The target was dodecin from Natrialbaceae, a member of a family of small flavin-binding proteins. The site spanned one face of a helix, the loop after it and the adjoining strand, offering a mixture of hydrophobic side chains, charged groups and exposed backbone.

Target sequence: MTAVKVIRVMGTSEESWEDAAREAFLEASQTVDDISGINVERWTADVEDDEIVQYKATTEIAFPVEY

The binder was a nanobody of 126 residues, starting from this sequence: QVQLQESGGGLVQAGGSLRLSCAASGNTVRYYRIGWYRQAPGKERELVASISPGGRTKYADSVKGRFTISRDNAKNTVYLQMNSLKPEDTAVYYCAANPLELDSSNRLHYGDQDYWGQGTQVTVSS

The predicted pose of the binder on its target:
Amino acid sequence: MTAVKVIRVMGTSEESWEDAAREAFLEASQTVDDISGINVERWTADVEDDEIVQYKATTEIAFPVEY
Amino acid sequence: QVQLQESGGGLVQAGGSLRLSCAASGNTVRYYRIGWYRQAPGKERELVASISPGGRTKYADSVKGRFTISRDNAKNTVYLQMNSLKPEDTAVYYCAANPLELDSSNRLHYGDQDYWGQGTQVTVSS
Repeated sequence: MTAVKVIRVMGTSEESWEDAAREAFLEASQTVDDISGINVERWTADVEDDEIVQYKATTEIAFPVEY
Repeated sequence: QVQLQESGGGLVQAGGSLRLSCAASGNTVRYYRIGWYRQAPGKERELVASISPGGRTKYADSVKGRFTISRDNAKNTVYLQMNSLKPEDTAVYYCAANPLELDSSNRLHYGDQDYWGQGTQVTVSS
């Protein structure tokens, strides 16, 4: 393996940051086969009326380039 | 933490069909890899079919074209549709779930252990 492709996926959830990370995993799995795991780079949230209305997890996934 | 309840097993004639259900409680199945396994008397438990959180499916060669795994997140249930059943499909069928877990290093990955249901008997008469 001589090259690695990196994609960035942000997952969101109304329930929790962990679920936001899980949503990012699901989205990345549509593009990348055999994902063993993903790293979360950033945790953020949207707030309205003093309440979190959306949890966000920004992830980067590195995977080998296949011929 | 997730609890699984299989149902839909029974006695069926060869060539018939059954639909197994794996109903989950305690957590959503959306974030689990779910598999159906079977164990016939005197044999080792074998994977029959699996479905990933992203919807990717895999099948044992012995059931390809006859069995279909599917997921209904709204009902929190995974199904195994078994068509063209043969006597050799006779076994106890188990569902198993493996969660996506976030570790202390901010890595999301599959857990080390599966959660298992109690099993449901499928008997196919000739």

All structures were computer models, and every effect on binding was predicted from them rather than measured. Residues are numbered sequentially along each chain, without an antibody numbering scheme. Each step made replacements in the template, meaning the best nanobody so far, and was compared with it.

The first step put asparagine in place of Arg107 and aspartate in place of Leu108, both in the binder's CDR3 loop. Arg107 had rested on the target's Gly37 and hydrogen-bonded to Asn39. Leu108 had nestled among the target's Ala21, Arg22, Phe25 and Ile38, forming a backbone hydrogen bond with Ile38. The variant was predicted to bind far more weakly and could not be placed reliably on the target. Burying a charge in a largely hydrophobic pocket was a plausible cause.

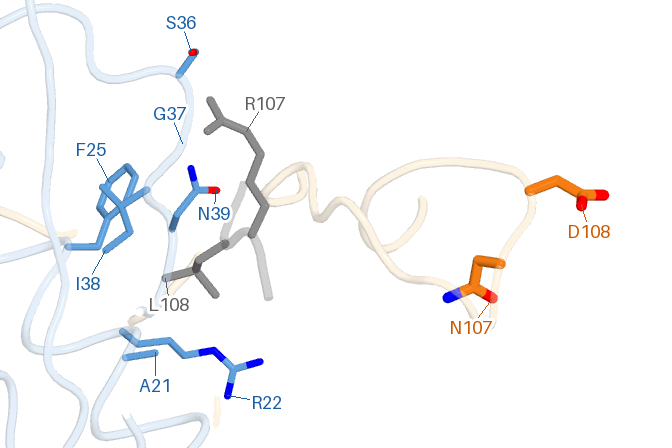
Asp108 and Asn107, laid onto the template's pose near the target's Phe25, Ile38 and Asn39, with old side chains gray, new ones orange and target residues blue. Only one of the repeated predictions is pictured each time, with dashes for its possible hydrogen bonds; the text counts only contacts that most of the models share.

Next came phenylalanine in place of Leu108 and leucine in place of Tyr110, two CDR3 residues that had both touched the target's Phe25. Predicted binding was much weaker, and no dependable pose emerged. Both new side chains were hydrophobic, so shape may have mattered: a rigid ring could have crowded the pocket, or leucine could have covered Phe25 less well.

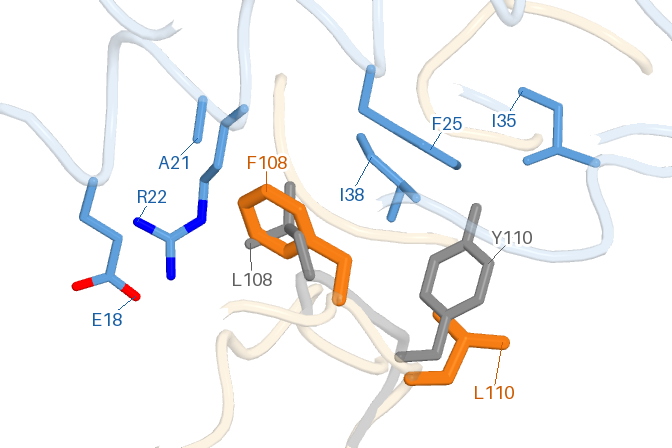
Phe108 and Leu110, with the target's Ala21, Arg22, Phe25 and Ile38.

The third step introduced tyrosine in place of Pro53, isoleucine in place of Leu102 and lysine in place of Arg107. Pro53, in CDR2, had lain against the target's Leu26, Leu102, in CDR3, against Glu18 and Trp43, and Arg107 against the strand. This design was predicted to bind far more weakly, and its position was uncertain. Exchanging a compact proline for a large ring was the most drastic change, though not necessarily the responsible one.

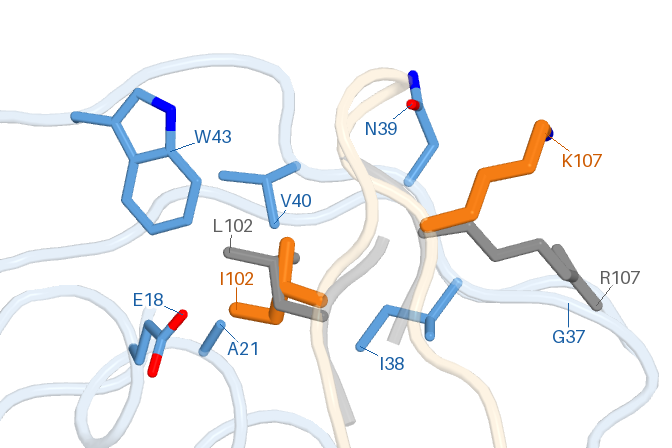
Ile102 and Lys107, with the target's Glu18, Gly37, Asn39 and Trp43.

The same positions, with the same original contacts, then received phenylalanine in place of Pro53, tyrosine in place of Leu102 and glutamine in place of Arg107. Much weaker binding was again predicted, without a trustworthy pose. Both combinations had put an aromatic ring at binder position 53, hinting at limited room beside the target's helix.

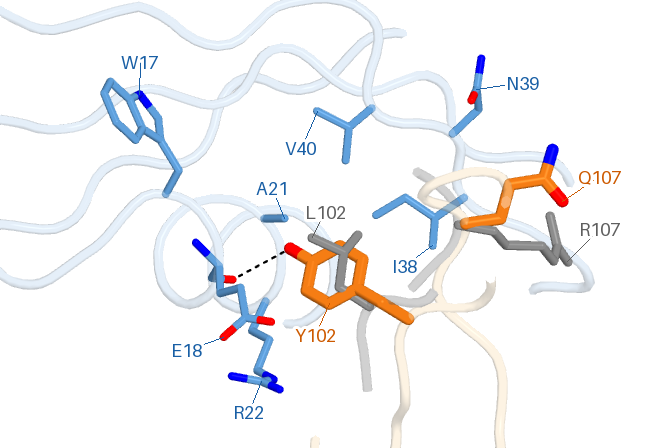
Tyr102 and Gln107, with the target's Glu18, Arg22, Ile38 and Asn39.

The fifth step tried valine in place of Leu102, the neighbour of the target's Trp43, and proline in place of the pocket residue Leu108. The nanobody was predicted to bind far more weakly and found no convincing position. Proline has no backbone hydrogen to donate and restricts the chain, so it may have disrupted the pairing with the target's Ile38.

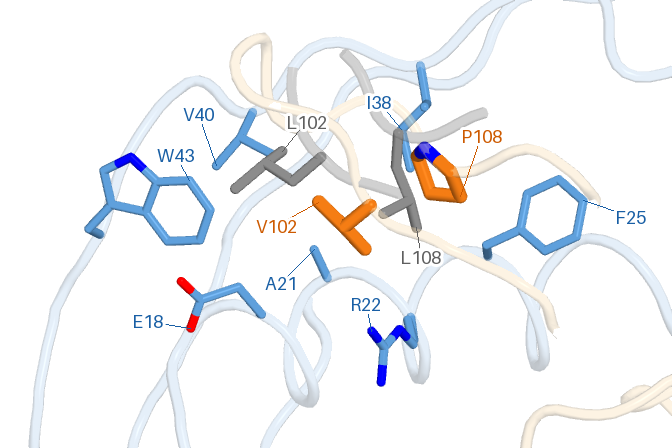
Pro108 and Val102, with the target's Phe25, Ile38 and Trp43.

Then came lysine in place of Asn106, phenylalanine in place of Leu108 and asparagine in place of Tyr110. In CDR3, Asn106 had paired its backbone with the target's Val40 and leaned on Trp43, while the other two had contacted Phe25. Predicted binding fell sharply, and the pose was unreliable. With so much of the loop's contact surface altered, no single cause could be identified.

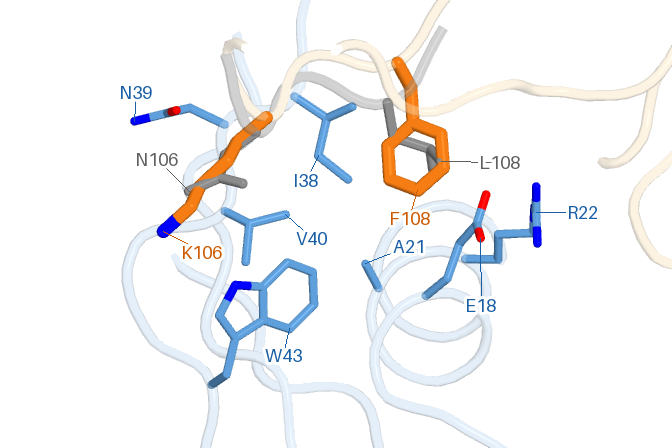
Phe108 and Lys106, with the target's Arg22, Ile38, Val40 and Trp43.

The seventh step put asparagine in place of Arg56, a CDR2 residue that had formed a salt bridge with the target's Asp33. The variant was predicted to bind more tightly and became the template. Asn56 only grazed the target's Ser29, Val32, Asp33 and Asp34, so the contacts did not explain the gain. Perhaps the salt bridge had not repaid the cost of immobilizing and desolvating a long, charged side chain.

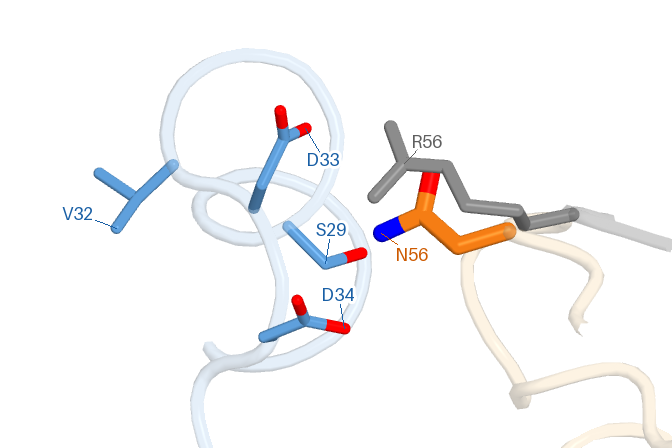
Asparagine in place of Arg56, with the target's Ser29, Val32, Asp33 and Asp34.

The following step combined isoleucine in place of Val29, a CDR1 residue with no lasting target contact, and tyrosine in place of Arg107, which had touched the target's Gly37 and Asn39. Tighter binding was predicted, and both replacements were carried forward. Ile29 still made no lasting contact, while Tyr107 lay across the target's Gly37, Ile38 and Asn39. The hydrogen bond to Asn39 disappeared, as did a contact between the binder's Tyr110 and the target's Ser36. A flat ring plausibly suited backbone left exposed by glycine, although neither replacement was tested alone.

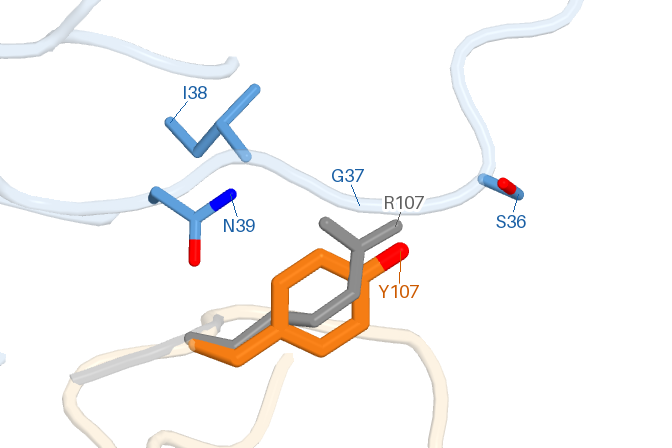
Tyrosine in place of Arg107, with the target's Gly37, Ile38 and Asn39.

The ninth step put serine in place of Arg30, serine in place of Gly54 and arginine in place of Tyr107. Arg30, in CDR1, had formed a salt bridge with the target's Glu23 and touched Leu26. Gly54, in CDR2, had brushed Leu26, Ser29 and Gln30, and Tyr107 had covered the strand. This variant was predicted to bind more weakly. Ser30 lost hold of the target, Ser54 remained peripheral, and Arg107 regained its hydrogen bond to Asn39 but lost the contact with Ile38. The changes at either position 30 or 107 could have accounted for the decline.

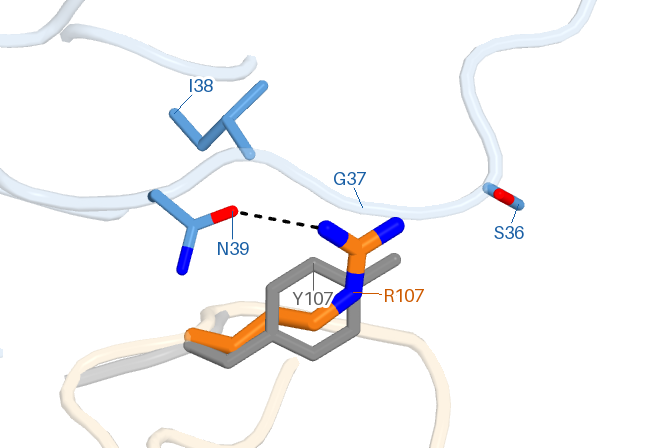
Arginine in place of Tyr107, with the target's Gly37, Ile38 and Asn39.

Next came glycine in place of Ser52, leucine in place of Glu101 and alanine in place of Leu102. Ser52, in CDR2, had lightly touched the target's Ser29, and Glu101, in CDR3, had skimmed Arg22, while Leu102 had rested on Trp43. The prediction was for far weaker binding. Gly52 made no lasting contact, Leu101 still only skimmed Arg22, and Ala102 fell short of Trp43, just brushing Glu18. Uncovering the tryptophan was a likely cost, as perhaps was removing a negative charge near Arg22.

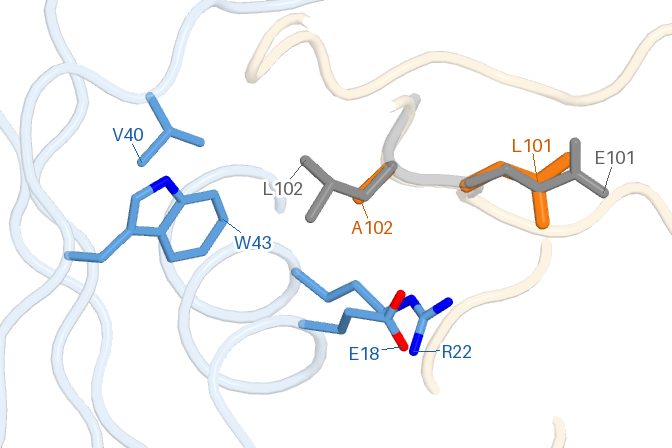
Ala102 and Leu101, with the target's Glu18, Arg22 and Trp43.

The eleventh step paired isoleucine in place of Leu102, which lay on the target's Trp43, with alanine in place of Asp114, a CDR3 residue without steady target contact. The design was predicted to bind about as tightly as the template, which was retained. Ile102 kept the contact with Trp43, and Ala114 added none.

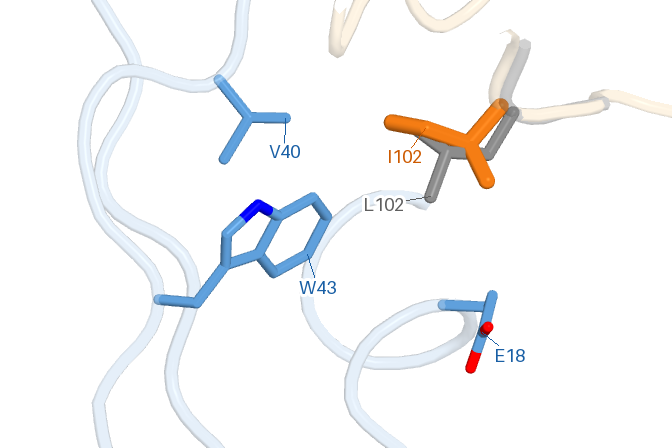
Isoleucine in place of Leu102, with the target's Glu18, Val40 and Trp43.

Isoleucine in place of Leu102 was then tried alone against the target's Trp43. Predicted binding was essentially unchanged, and the template stayed. Isoleucine also reached the tryptophan, suggesting that either branching pattern served at this size.

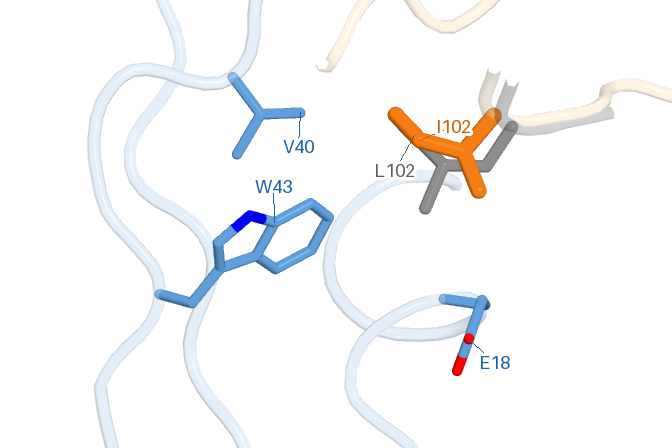
The single replacement to Ile102, with the target's Glu18, Val40 and Trp43.

The thirteenth step put threonine in place of Leu108, in the pocket formed by the target's Ala21, Arg22, Phe25 and Ile38. This variant was predicted to bind far more weakly. Thr108 kept the backbone hydrogen bond to Ile38, but its packing shrank to Phe25 alone. Backbone pairing was apparently not enough, and the shorter, more polar side chain probably left the pocket underfilled.

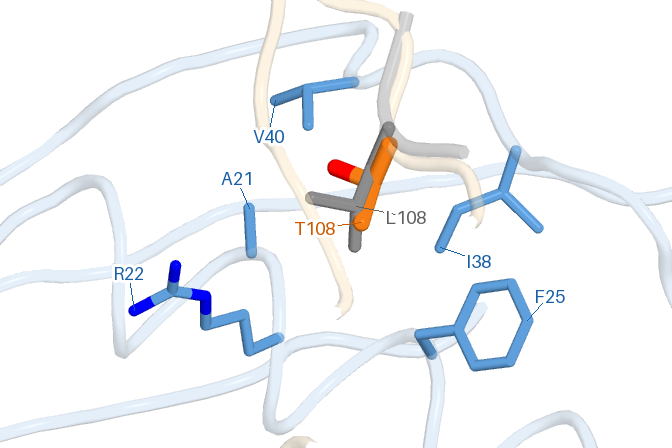
Threonine in place of Leu108, with the target's Ala21, Arg22, Phe25 and Ile38.

Then came histidine in place of Tyr31, histidine in place of Tyr107 and asparagine in place of Leu108. Tyr31, in CDR1, had lain along the target's Asp19, Arg22, Glu23 and Leu26, hydrogen-bonding to Glu23, while the other two had occupied the strand and pocket. Binding was predicted to be much weaker, with no credible pose. A polar amide in the pocket may have been enough, though both smaller rings could have contributed.

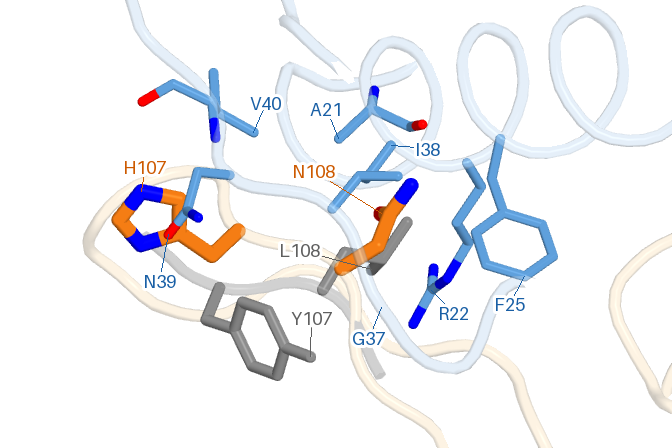
Asn108 and His107, laid onto the template's pose near the target's Phe25, Gly37, Ile38 and Asn39.

The fifteenth step introduced aspartate in place of Tyr31, aspartate in place of Gly54 and isoleucine in place of Leu100. Tyr31 and Gly54 had faced the target's helix. Leu100, in CDR3, had touched the target's Arg22 and Phe25, its backbone hydrogen-bonding to Arg22. The variant was predicted to bind far more weakly and could not be positioned with confidence. Asp31 would have removed a broad ring and brought negative charge near the target's Asp19 and Glu23, one possible explanation.

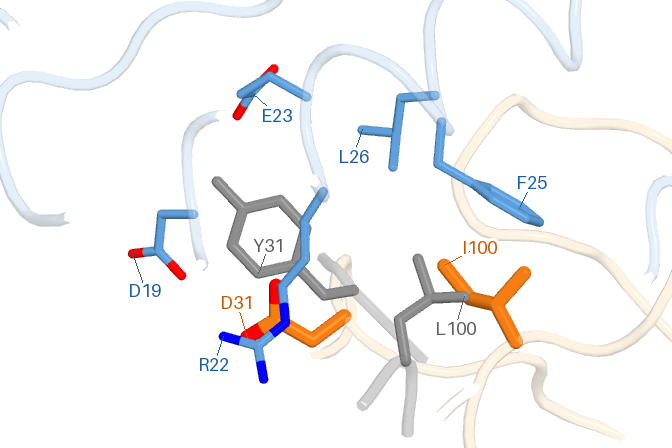
Asp31 and Ile100, laid onto the template's pose near the target's Asp19, Arg22, Glu23 and Phe25.

The next step combined leucine in place of Pro99, isoleucine in place of Leu102 and alanine in place of Asp114. Of these CDR3 residues, only Leu102 had steadily touched the target, at Trp43. The design was predicted to bind more tightly, and all three replacements entered the template. Leu99 now lay against the target's Arg22, Ile102 stayed on Trp43, and Ala114 made no steady contact. Because the latter two had together been neutral, the gain pointed to Leu99, which may have covered the arginine's hydrocarbon stem or let the loop settle differently.

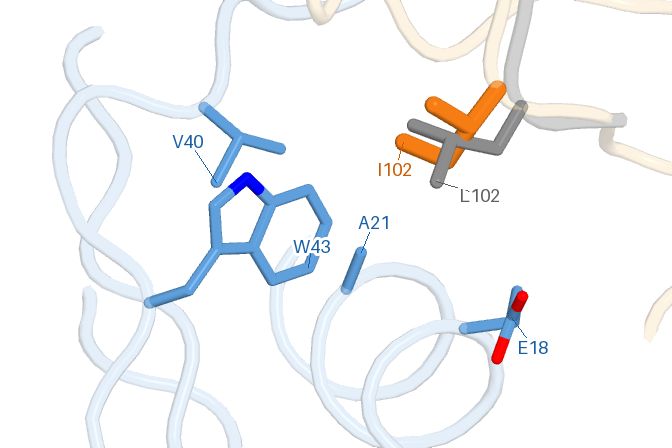
Isoleucine in place of Leu102, with the target's Glu18, Ala21, Val40 and Trp43.

The seventeenth step tried valine in place of Ile102, glycine in place of Asn106 and alanine in place of Leu108. Ile102 and Asn106 had both touched the target's Trp43, with Asn106 also hydrogen-bonding to it and to Val40, and Leu108 had filled the pocket. Far weaker binding was predicted. Val102 still reached Trp43 and the backbone bonds to Val40 and Ile38 survived, but Gly106 lost Trp43 and Ala108 touched only Ile38. The loop seemed to need side-chain bulk as well as backbone pairing.

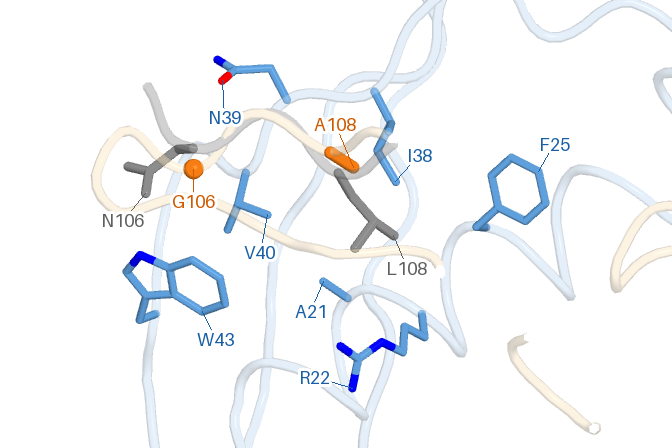
Ala108 and Gly106, with the target's Phe25, Ile38, Val40 and Trp43.

Another step put glutamate in place of Tyr31, aspartate in place of Gly54 and phenylalanine in place of Tyr107. Tyr31 had spanned the target's helix from Asp19 to Leu26, Gly54 had brushed Leu26 and Ser29, and Tyr107 had covered Gly37 through Asn39. The nanobody was predicted to bind much more weakly, and its pose was unresolved. Phenylalanine preserved the ring, so the acids were the likelier cause, possibly through repulsion from this acidic target.

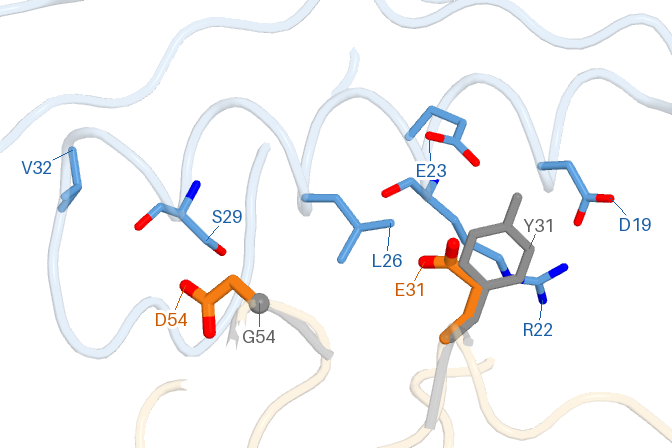
Glu31 and Asp54, laid onto the template's pose near the target's Asp19, Glu23, Leu26 and Ser29.

The best design overall came from the sixteenth step and carried Ile29, Asn56, Leu99, Ile102, Tyr107 and Ala114. It was predicted to bind far more tightly than the starting nanobody, with a confidently modelled interface that also included a salt bridge from the binder's Lys58 to the target's Asp34.

Final sequence: QVQLQESGGGLVQAGGSLRLSCAASGNTIRYYRIGWYRQAPGKERELVASISPGGNTKYADSVKGRFTISRDNAKNTVYLQMNSLKPEDTAVYYCAANLLEIDSSNYLHYGDQAYWGQGTQVTVSS

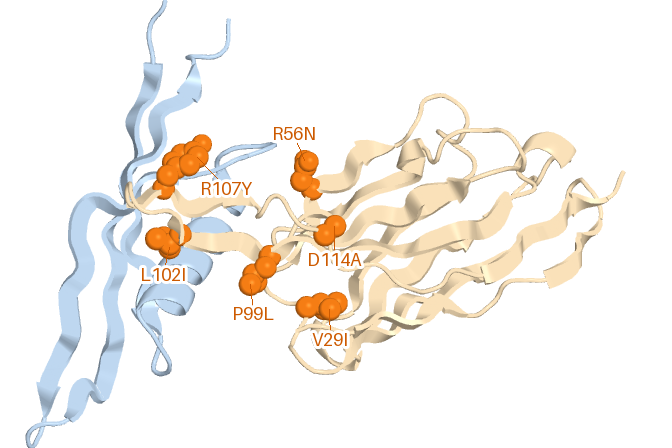
The final complex, with the target pale blue, the binder pale orange and side chains that differ from the start shown as orange spheres.

Above all, the predictions favored leucine at binder position 108, filling the pocket of the target's Ala21, Arg22, Phe25 and Ile38, together with backbone pairing from binder residues 106 and 108 to the target's Val40 and Ile38. Around this core they favored Asn106 and leucine or isoleucine at 102 against the target's Trp43, tyrosine at 107 over Gly37, and leucine at 99 against Arg22. The best design also kept Leu100 and Tyr110 on the target's Phe25, Arg30 and Tyr31 on Glu23 and Leu26, and a compact Pro53 against the helix. At binder position 56, neutral asparagine was preferred to arginine despite the lost salt bridge.

The clearest thing to avoid was replacing Leu108, since smaller, polar, charged, aromatic and proline substitutes all appeared in designs predicted to bind far more weakly, although only threonine was tested alone. On evidence from combined replacements only, the predictions also disfavored acids at binder positions 31 and 54, aromatic rings at 53, and side chains at 102 or 106 too short to reach the target's Trp43.